The target is an Lrp/AsnC family transcriptional regulator from Candidatus Bathyarchaeota archaeon.

Target sequence: MFSMRIQETEKLNGDSSKNIILGINLLTAFVFIRVEMDAVSRVASQIMKIEGVEEAYEVTGDIDVIAKISARNMDDLTKIIFRIREIEGVQGTDTRIVLVSHLR

Starting nanobody, numbered sequentially along the chain: EVQLVESGGGLVQPGGSLRLSCTTSTSISSLLDVGWYRQAPGKQRELVASIFSDGSTNYADSMKGRFTISRDNARNTVFLEMNNLTTEDTAVYYCNAARWGPDLFFRDYWGQGTQVTVSS

Predicted structure:
């Protein structure tokens, strides 16, 4: 069951190795989080307490918080997303895995 | 695209029981989890229970002992058995599922919700 998805995920992890910072093989993703009114700052603060969350930003527009997260593999990345999704007041998440980074 | 259809909600007296069902349009084994959230009037949406692909479960602390989540993989259905209901359990109950899509998006899917009303 989970193994078929893991196999596909591990192929894509190999392709994403170009985003690896020197000395560390990490997957990076951005989570776009919708939050109920009056909960945005509390939720952002709770997100920052989750291991693997590097940064969280309260933003304008239809999305309330953007979080940058990292993990060693897709399973650990997924666990971070689950912990975010389960925070009271989170109404939805969309996550984009970084395939290639263009950094200064 | 994953569609989720809830059923089993309704009006029940305090102390009563209900079983909610969530049927998925795809195999449950292709999903990372299937779970139940609820939202009472004036409150934020909160987790009730989830069942993960490996069969493990997660319950909100206030639900433990009264609610049981289970699944039937052959029928693509997840159940929430709710016992000893009180008026505080009155809410719309939503089925939720997540997966990594073929385009590497992590996506949440939500049902339309089913109303549970506990009143005498």
């Amino acid at each position: 069951m989970f193994s078929m998805r893991i196999q596909e995920t591990e192929k894509l992890n190999g392709d994403s190795s170009k985003n690896i910072i020197l000395g560390i093989n990490l997957l990076t993703a951005f989570v776009f989080i919708r939050v109920e009114m009056d909960a945005v700052s509390r939720v952002a603060s709770q997100i920052m307490k989750i291991e693997g969350v590097e940064e969280a930003y309260e933003v304008t527009g239809d999305i309330d918080v953007i979080a940058k997260i990292s993990a060693r593999n897709m399973d650990d990345l997924t666990k971070i997303i689950f912990r975010i999704r389960e925070i009271e007041g989170v109404q939805g998440t969309d996550t984009r895995i970084v395939l290639v980074s263009h950094l200064r | 695209e994953v569609q989720l259809v809830e059923s089993g909600g309704g009006l029940v007296q305090p102390g009563g029981s209900l079983r909610l069902s969530c049927t998925t349009s795809t195999s449950i084994s292709s999903l990372l989890d299937v779970g139940w959230y609820r939202q009472a009037p004036g409150k934020q949406r909160e987790l009730v229970a989830s069942i993960f692909s490996d069969g493990s479960t997660n319950y909100a602390d206030s639900m433990k002992g009264r609610f049981t989540i289970s699944r039937d993989n052959a029928r693509n259905t997840v159940f929430l058995e709710m016992n000893n209901l009180t008026t505080e359990d009155t809410a719309v109950y939503y089925c939720n599922a997540a997966r990594w899509g073929p385009d590497l998006f992590f996506r949440d899917y939500w049902g339309q919700g089913t109303q549970v009303t506990v009143s005498s």

All structures and binding outcomes described here are computed predictions, not measurements.

## Variant 1

The binder receives N to Y at position 96 and W to G at position 100, both in CDR3. N96 grazes target R85, while W100 rests against target M74, L77, I81, T95 and I97 and hydrogen-bonds to T78. The variant is a poorer predicted binder than the start and is dropped. No reliable pose emerges, plausibly because glycine leaves a hydrophobic patch uncovered, although neither mutation is isolated.

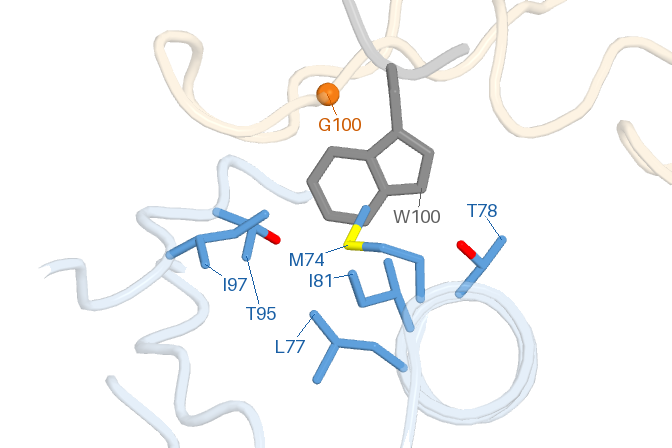
W to G at position 100, with the old side chain gray, the new residue orange and target M74, L77, T78, I81, T95 and I97 blue. Throughout, dashed lines are the polar contacts of just the one model drawn; a bond that most other predictions lack is treated as absent in the text.

## Variant 2

N to Y at position 58 (CDR2) accompanies L to N at position 104 (CDR3). N58 hydrogen-bonds to target E86, and L104 lies against target I97. The calculation disfavors the pair, so the starting design stays. The binder cannot be placed with confidence, and losing either contact could be responsible.

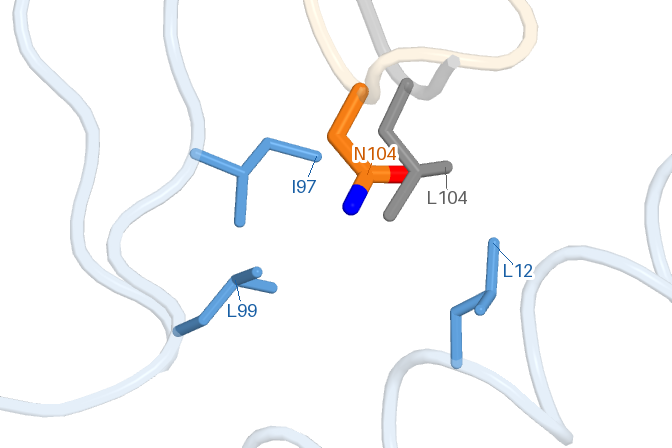
L to N at position 104, overlaid on the earlier pose, with target L12, I97 and L99.

## Variant 3

The mutations are S to Y at position 29 (CDR1), which has no stable target contact, and N to R at position 96, beside target R85. The predicted effect is negative, and neither is kept. The pose is uncertain, but repulsion between the two arginines is one possible cause.

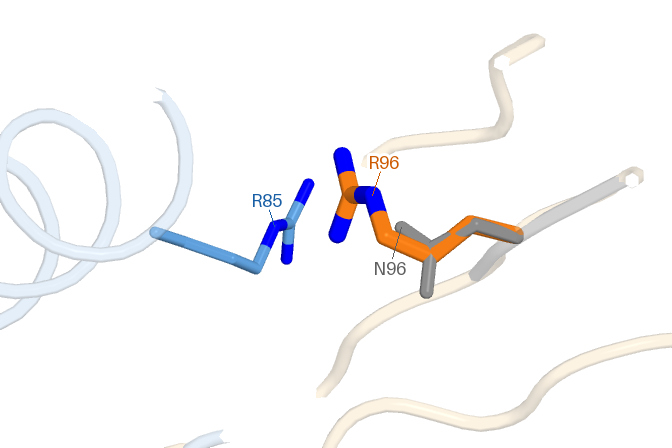
N to R at position 96, overlaid on the earlier pose, with target R85.

## Variant 4

S to D at position 29 is paired with F to Y at position 105 (CDR3). Of the old residues, only F105 steadily contacts the target, at R96. The pair is predicted to be neutral and is not retained. D29 stays unengaged, while Y105 contacts and hydrogen-bonds to target D94 and R96. Binder F106 loses target F82, which may offset that gain.

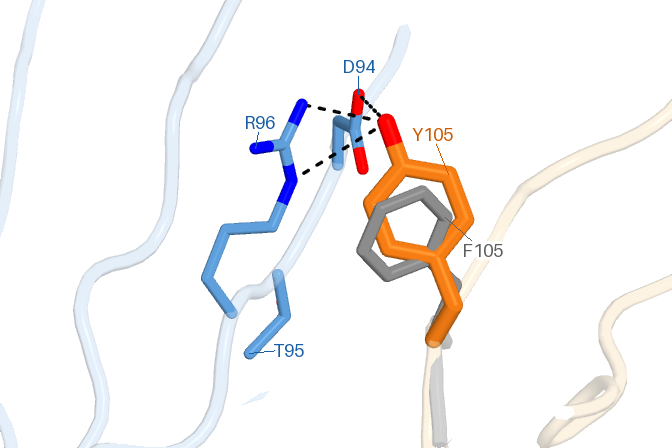
F to Y at position 105, with target D94, T95 and R96.

## Variant 5

This variant carries L to N at position 32 (CDR1) and F to Q at position 106 (CDR3). Both old residues lean on target F82, and F106 also meets I81. The modelled interface improves greatly, making this the best design so far. N32 now contacts target T78, and binder S50 reaches F82. Q106 keeps target I81 and forms a backbone-to-backbone hydrogen bond with T95, although binder D108 loses its salt bridge to R85. Less crowding around F82 may let CDR3 settle against the target strand, but neither mutation can be credited alone.

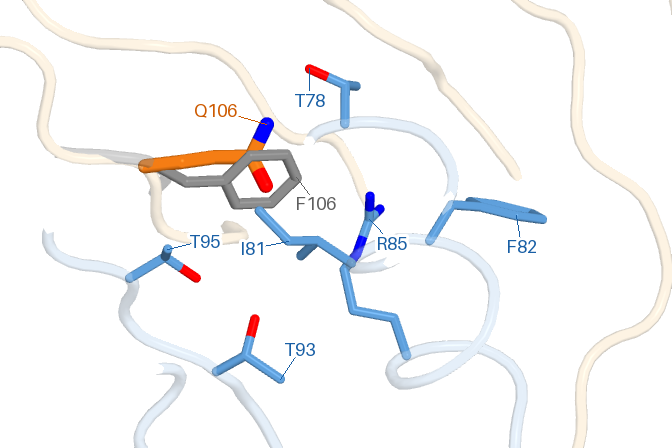
F to Q at position 106, with target T78, I81, F82, R85, T93 and T95.

## Variant 6

W to L at position 100 is combined with L to G at position 104. W100 covers the hydrophobic patch around target M74 and I97, which L104 only brushes. The calculation strongly disfavors the variant, and it is discarded. The binder shifts, L100 meets target T78 and F82, and G104 makes little contact. Binder D33 loses its salt bridge to target R85, and binder Q44 loses E36 and R42. Leucine is probably too small to replace the indole, and glycine may also loosen the loop.

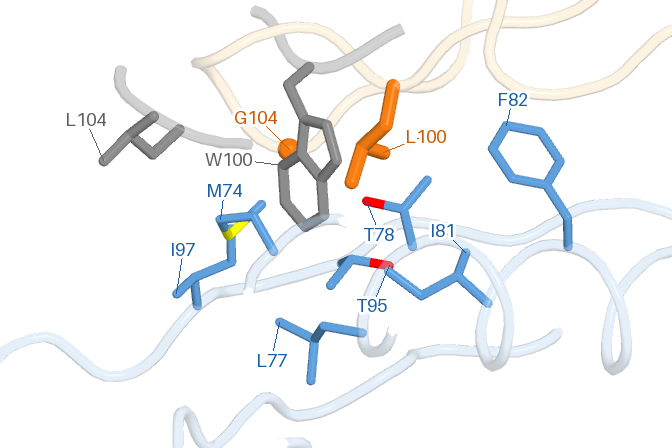
W to L at position 100 and L to G at position 104, with target residues including M74, T78, F82 and I97.

## Variant 7

A single mutation, W to R at position 100, replaces the indole on that same patch. The result is a much poorer predicted binder and is set aside. No dependable pose remains, suggesting that a flexible, charged side chain cannot substitute for a broad ring on this largely nonpolar surface.

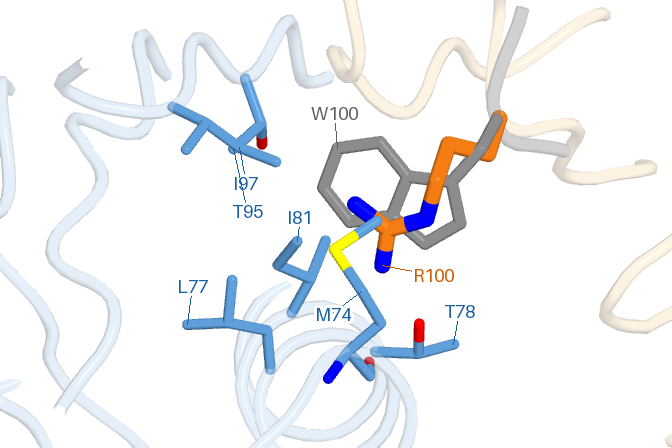
W to R at position 100, overlaid on the earlier pose, with target M74, L77, T78, I81, T95 and I97.

## Variant 8

CDR3 receives A to W at position 98 and Q to H at position 106. A98 skims target R85, while Q106 engages target I81 and T95. The predicted effect is negligible, so variant 5 stays. In a shifted pose, W98 lies against target I81 and R85, H106 meets D94, and binder Y37 and L47 hydrogen-bond to target Q91. These gains seem to be balanced by losses, including the T95 backbone bond.

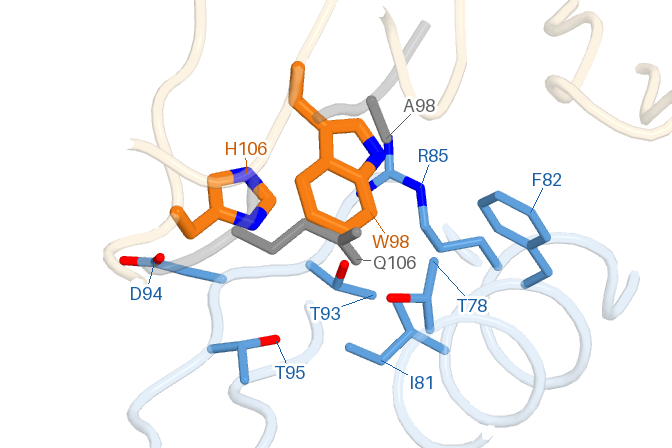
Q to H at position 106 and A to W at position 98, with target residues including I81, R85, D94 and T95.

## Variant 9

I to L at position 28 (CDR1) comes with Q to Y at position 106. I28 has no lasting contact, whereas Q106 touches target I81 and bonds to T95. The pair is predicted to be beneficial and is carried forward. L28 remains uninvolved. Y106 preserves both contacts and adds target T78, while binder W100 trades its T78 hydrogen bond for packing and loses I81, and binder N32 loses T78. The ring may fill the space beside the target helix better, though an indirect effect of L28 is possible.

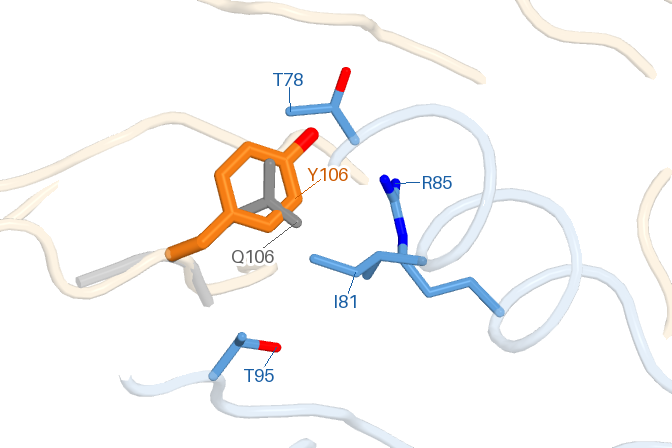
Q to Y at position 106, with target T78, I81, R85 and T95.

## Variant 10

R to A at position 99 shortens a CDR3 residue with no persistent target contact. The calculation favors this over variant 9, and it becomes the best design so far. A99 is likewise unengaged, but binder N32 regains target T78 and binder D108 adds a backbone-to-backbone hydrogen bond with target T93. The benefit is presumably indirect, through the shape of the loop.

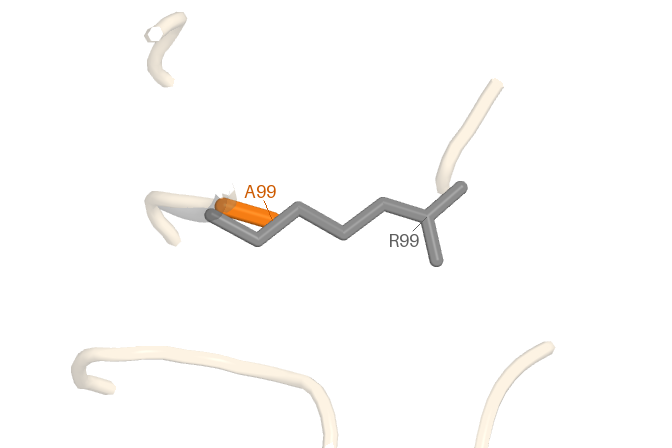
R to A at position 99, with no target residue near enough to draw.

## Variant 11

The mutations are N to D at position 58 and Y to F at position 106. N58 lightly touches target F82 and E86, and Y106 contacts target T78, I81 and T95. The predicted effect is strongly negative, and both are rejected. The binder has no trustworthy placement. Repulsion between D58 and target E86, loss of the tyrosine hydroxyl, or both could be responsible.

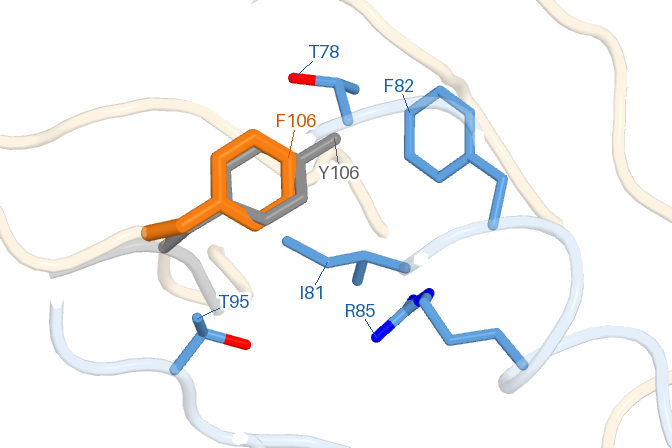
Y to F at position 106, with target T78, I81, F82, R85 and T95.

## Variant 12

W to R at position 100 is joined by L to F at position 104. W100 sits on target M74, T78 and I97, with L104 at the fringe of that patch. This is a far poorer predicted binder than variant 10, which stays. The pose is unresolved, as with arginine alone, so a ring at position 104 apparently cannot compensate for the missing tryptophan.

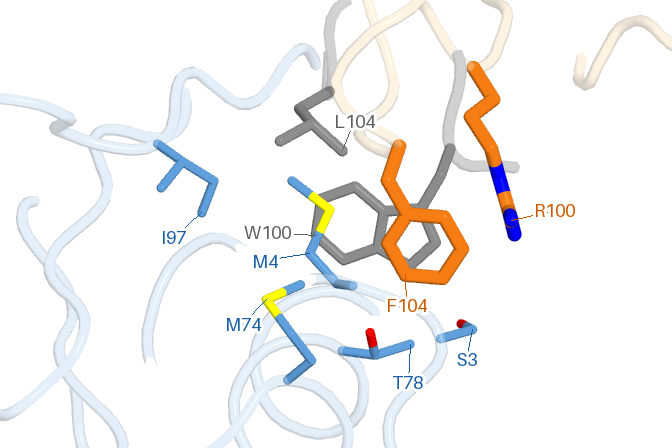
W to R at position 100 and L to F at position 104, with target S3, M4, M74, T78 and I97.

## Variant 13

CDR3 takes L to K at position 104 and R to M at position 107. L104 makes only glancing contacts, while R107 forms a salt bridge with target D94 despite lying near target R96. The modelled interface deteriorates sharply, and neither mutation is kept. K104 reaches target F2, and M107 touches D94 without pairing with its charge. Binder N32, Y37 and W110 also lose contacts. The missing salt bridge is a likely contributor, though lysine near the hydrophobic patch may also be costly.

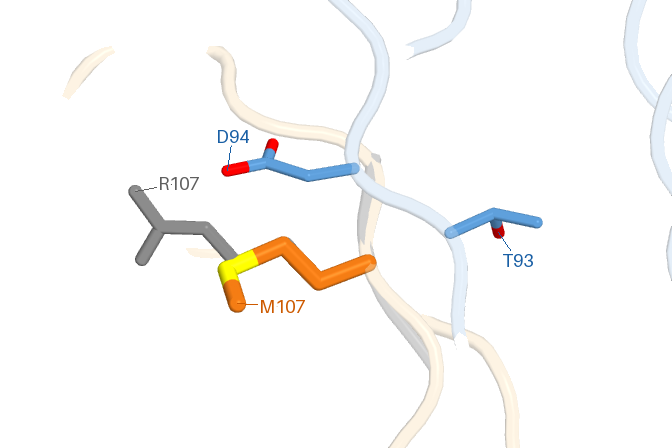
R to M at position 107, with target T93 and D94.

## Variant 14

A to S at position 97 (CDR3) accompanies Y to R at position 106. A97 scarcely reaches target R85, while Y106 lies on target T78 and I81 and bonds to T95. The pair is predicted to be highly deleterious and is dropped. No pose is convincing. Arginine may be ill suited to a site near nonpolar I81 and positive R85, although the serine's role is not separated.

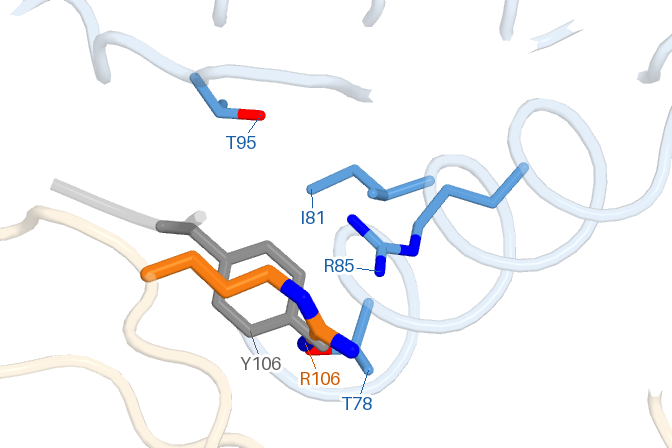
Y to R at position 106, with target T78, I81, R85 and T95.

## Variant 15

N to L at position 96 replaces an amide that hydrogen-bonds to target R85 in the best design so far. The calculation heavily disfavors the mutation, and variant 10 stands. L96 rests against R85 without that bond, and binder Y37 loses its bond to the R85 backbone. Binder N58 and D108 gain packing on target F82 and T93, respectively, which apparently cannot replace the polar contacts.

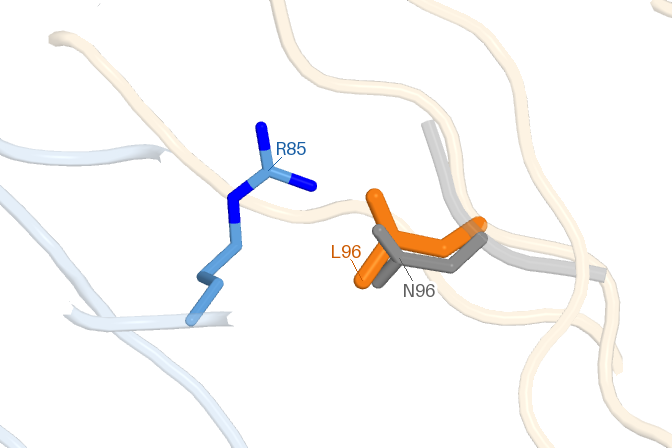
N to L at position 96, with target R85.

## Variant 16

N to A at position 32 is paired with Y to F at position 106. Both old residues contact target T78, and Y106 also engages I81 and T95. The variant is a much poorer predicted binder and is not retained. Its pose is indeterminate. The phenylalanine shared with variant 11 hints that the hydroxyl matters, but this mutation is never isolated, and the starting design holds a pose with F106.

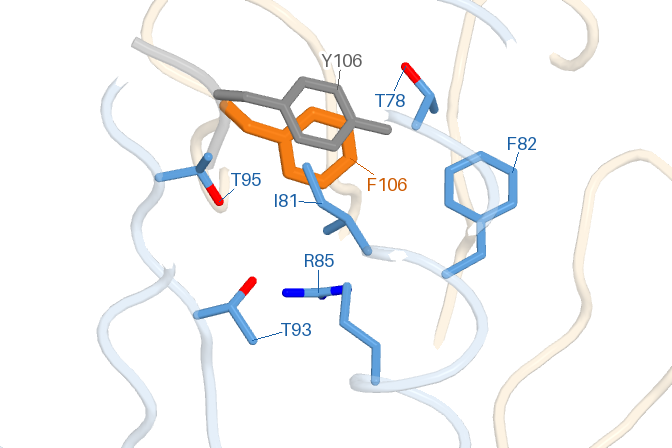
Y to F at position 106, with target T78, I81, F82, R85, T93 and T95.

## Variant 17

Y to M at position 106 is combined with D to L at position 108 (CDR3). Y106 contacts target T78, I81 and T95, while D108 touches target R85 and G92 and hydrogen-bonds to T93. The modelled interface deteriorates greatly, and the pair is discarded. The binder moves, with M106 on target T78 and F82 and L108 making little contact. Binder N32 and F52 find new partners, but the bonds to target T93 and T95 vanish, as does binder D33's salt bridge. Release of the target strand probably explains the result.

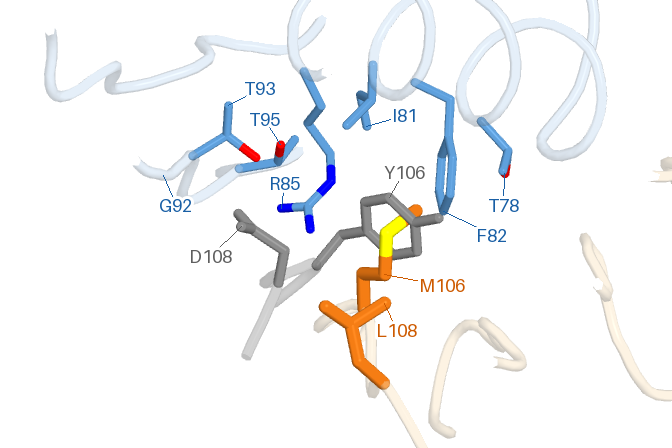
Y to M at position 106 and D to L at position 108, with target residues including T78, F82, R85, T93 and T95.

## Final design and target preferences

Variant 10 is the best overall, a far better predicted binder than the start, with a confidently modelled interface. It carries I to L at position 28, L to N at position 32, R to A at position 99 and F to Y at position 106.

Final sequence: EVQLVESGGGLVQPGGSLRLSCTTSTSLSSLNDVGWYRQAPGKQRELVASIFSDGSTNYADSMKGRFTISRDNARNTVFLEMNNLTTEDTAVYYCNAAAWGPDLFYRDYWGQGTQVTVSS

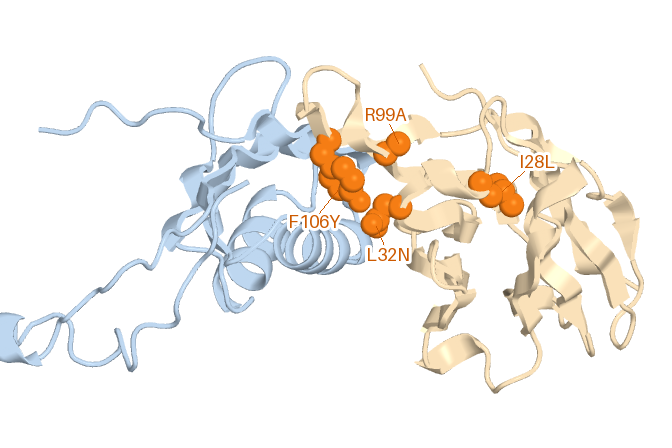
The final complex, with the target pale blue, the binder pale orange and side chains that differ from the start as orange spheres.

The predictions favor a CDR3 that covers the target's hydrophobic patch while hydrogen-bonding along the neighboring strand. Single mutations support a broad aromatic at binder position 100, over target M74, T78 and I97, a polar amide at position 96, facing target R85, and alanine over arginine at position 99. Paired mutations suggest, less directly, tyrosine at position 106 against target T78 and I81, a positive charge at position 107 for target D94, and aspartate at position 108 for target T93.

Around this core, binder N32 meets target T78, binder D33, S50 and F52 surround target F82, and D33 pairs with R85. The binder's framework extends the interface through Y37, Q39, Q44, R45, L47 and W110, none of which is varied.

The calculation disfavors variants that shrink or charge position 100, replace the amide at position 96, or put nonpolar residues at position 107 or 108, even when new packing appears elsewhere.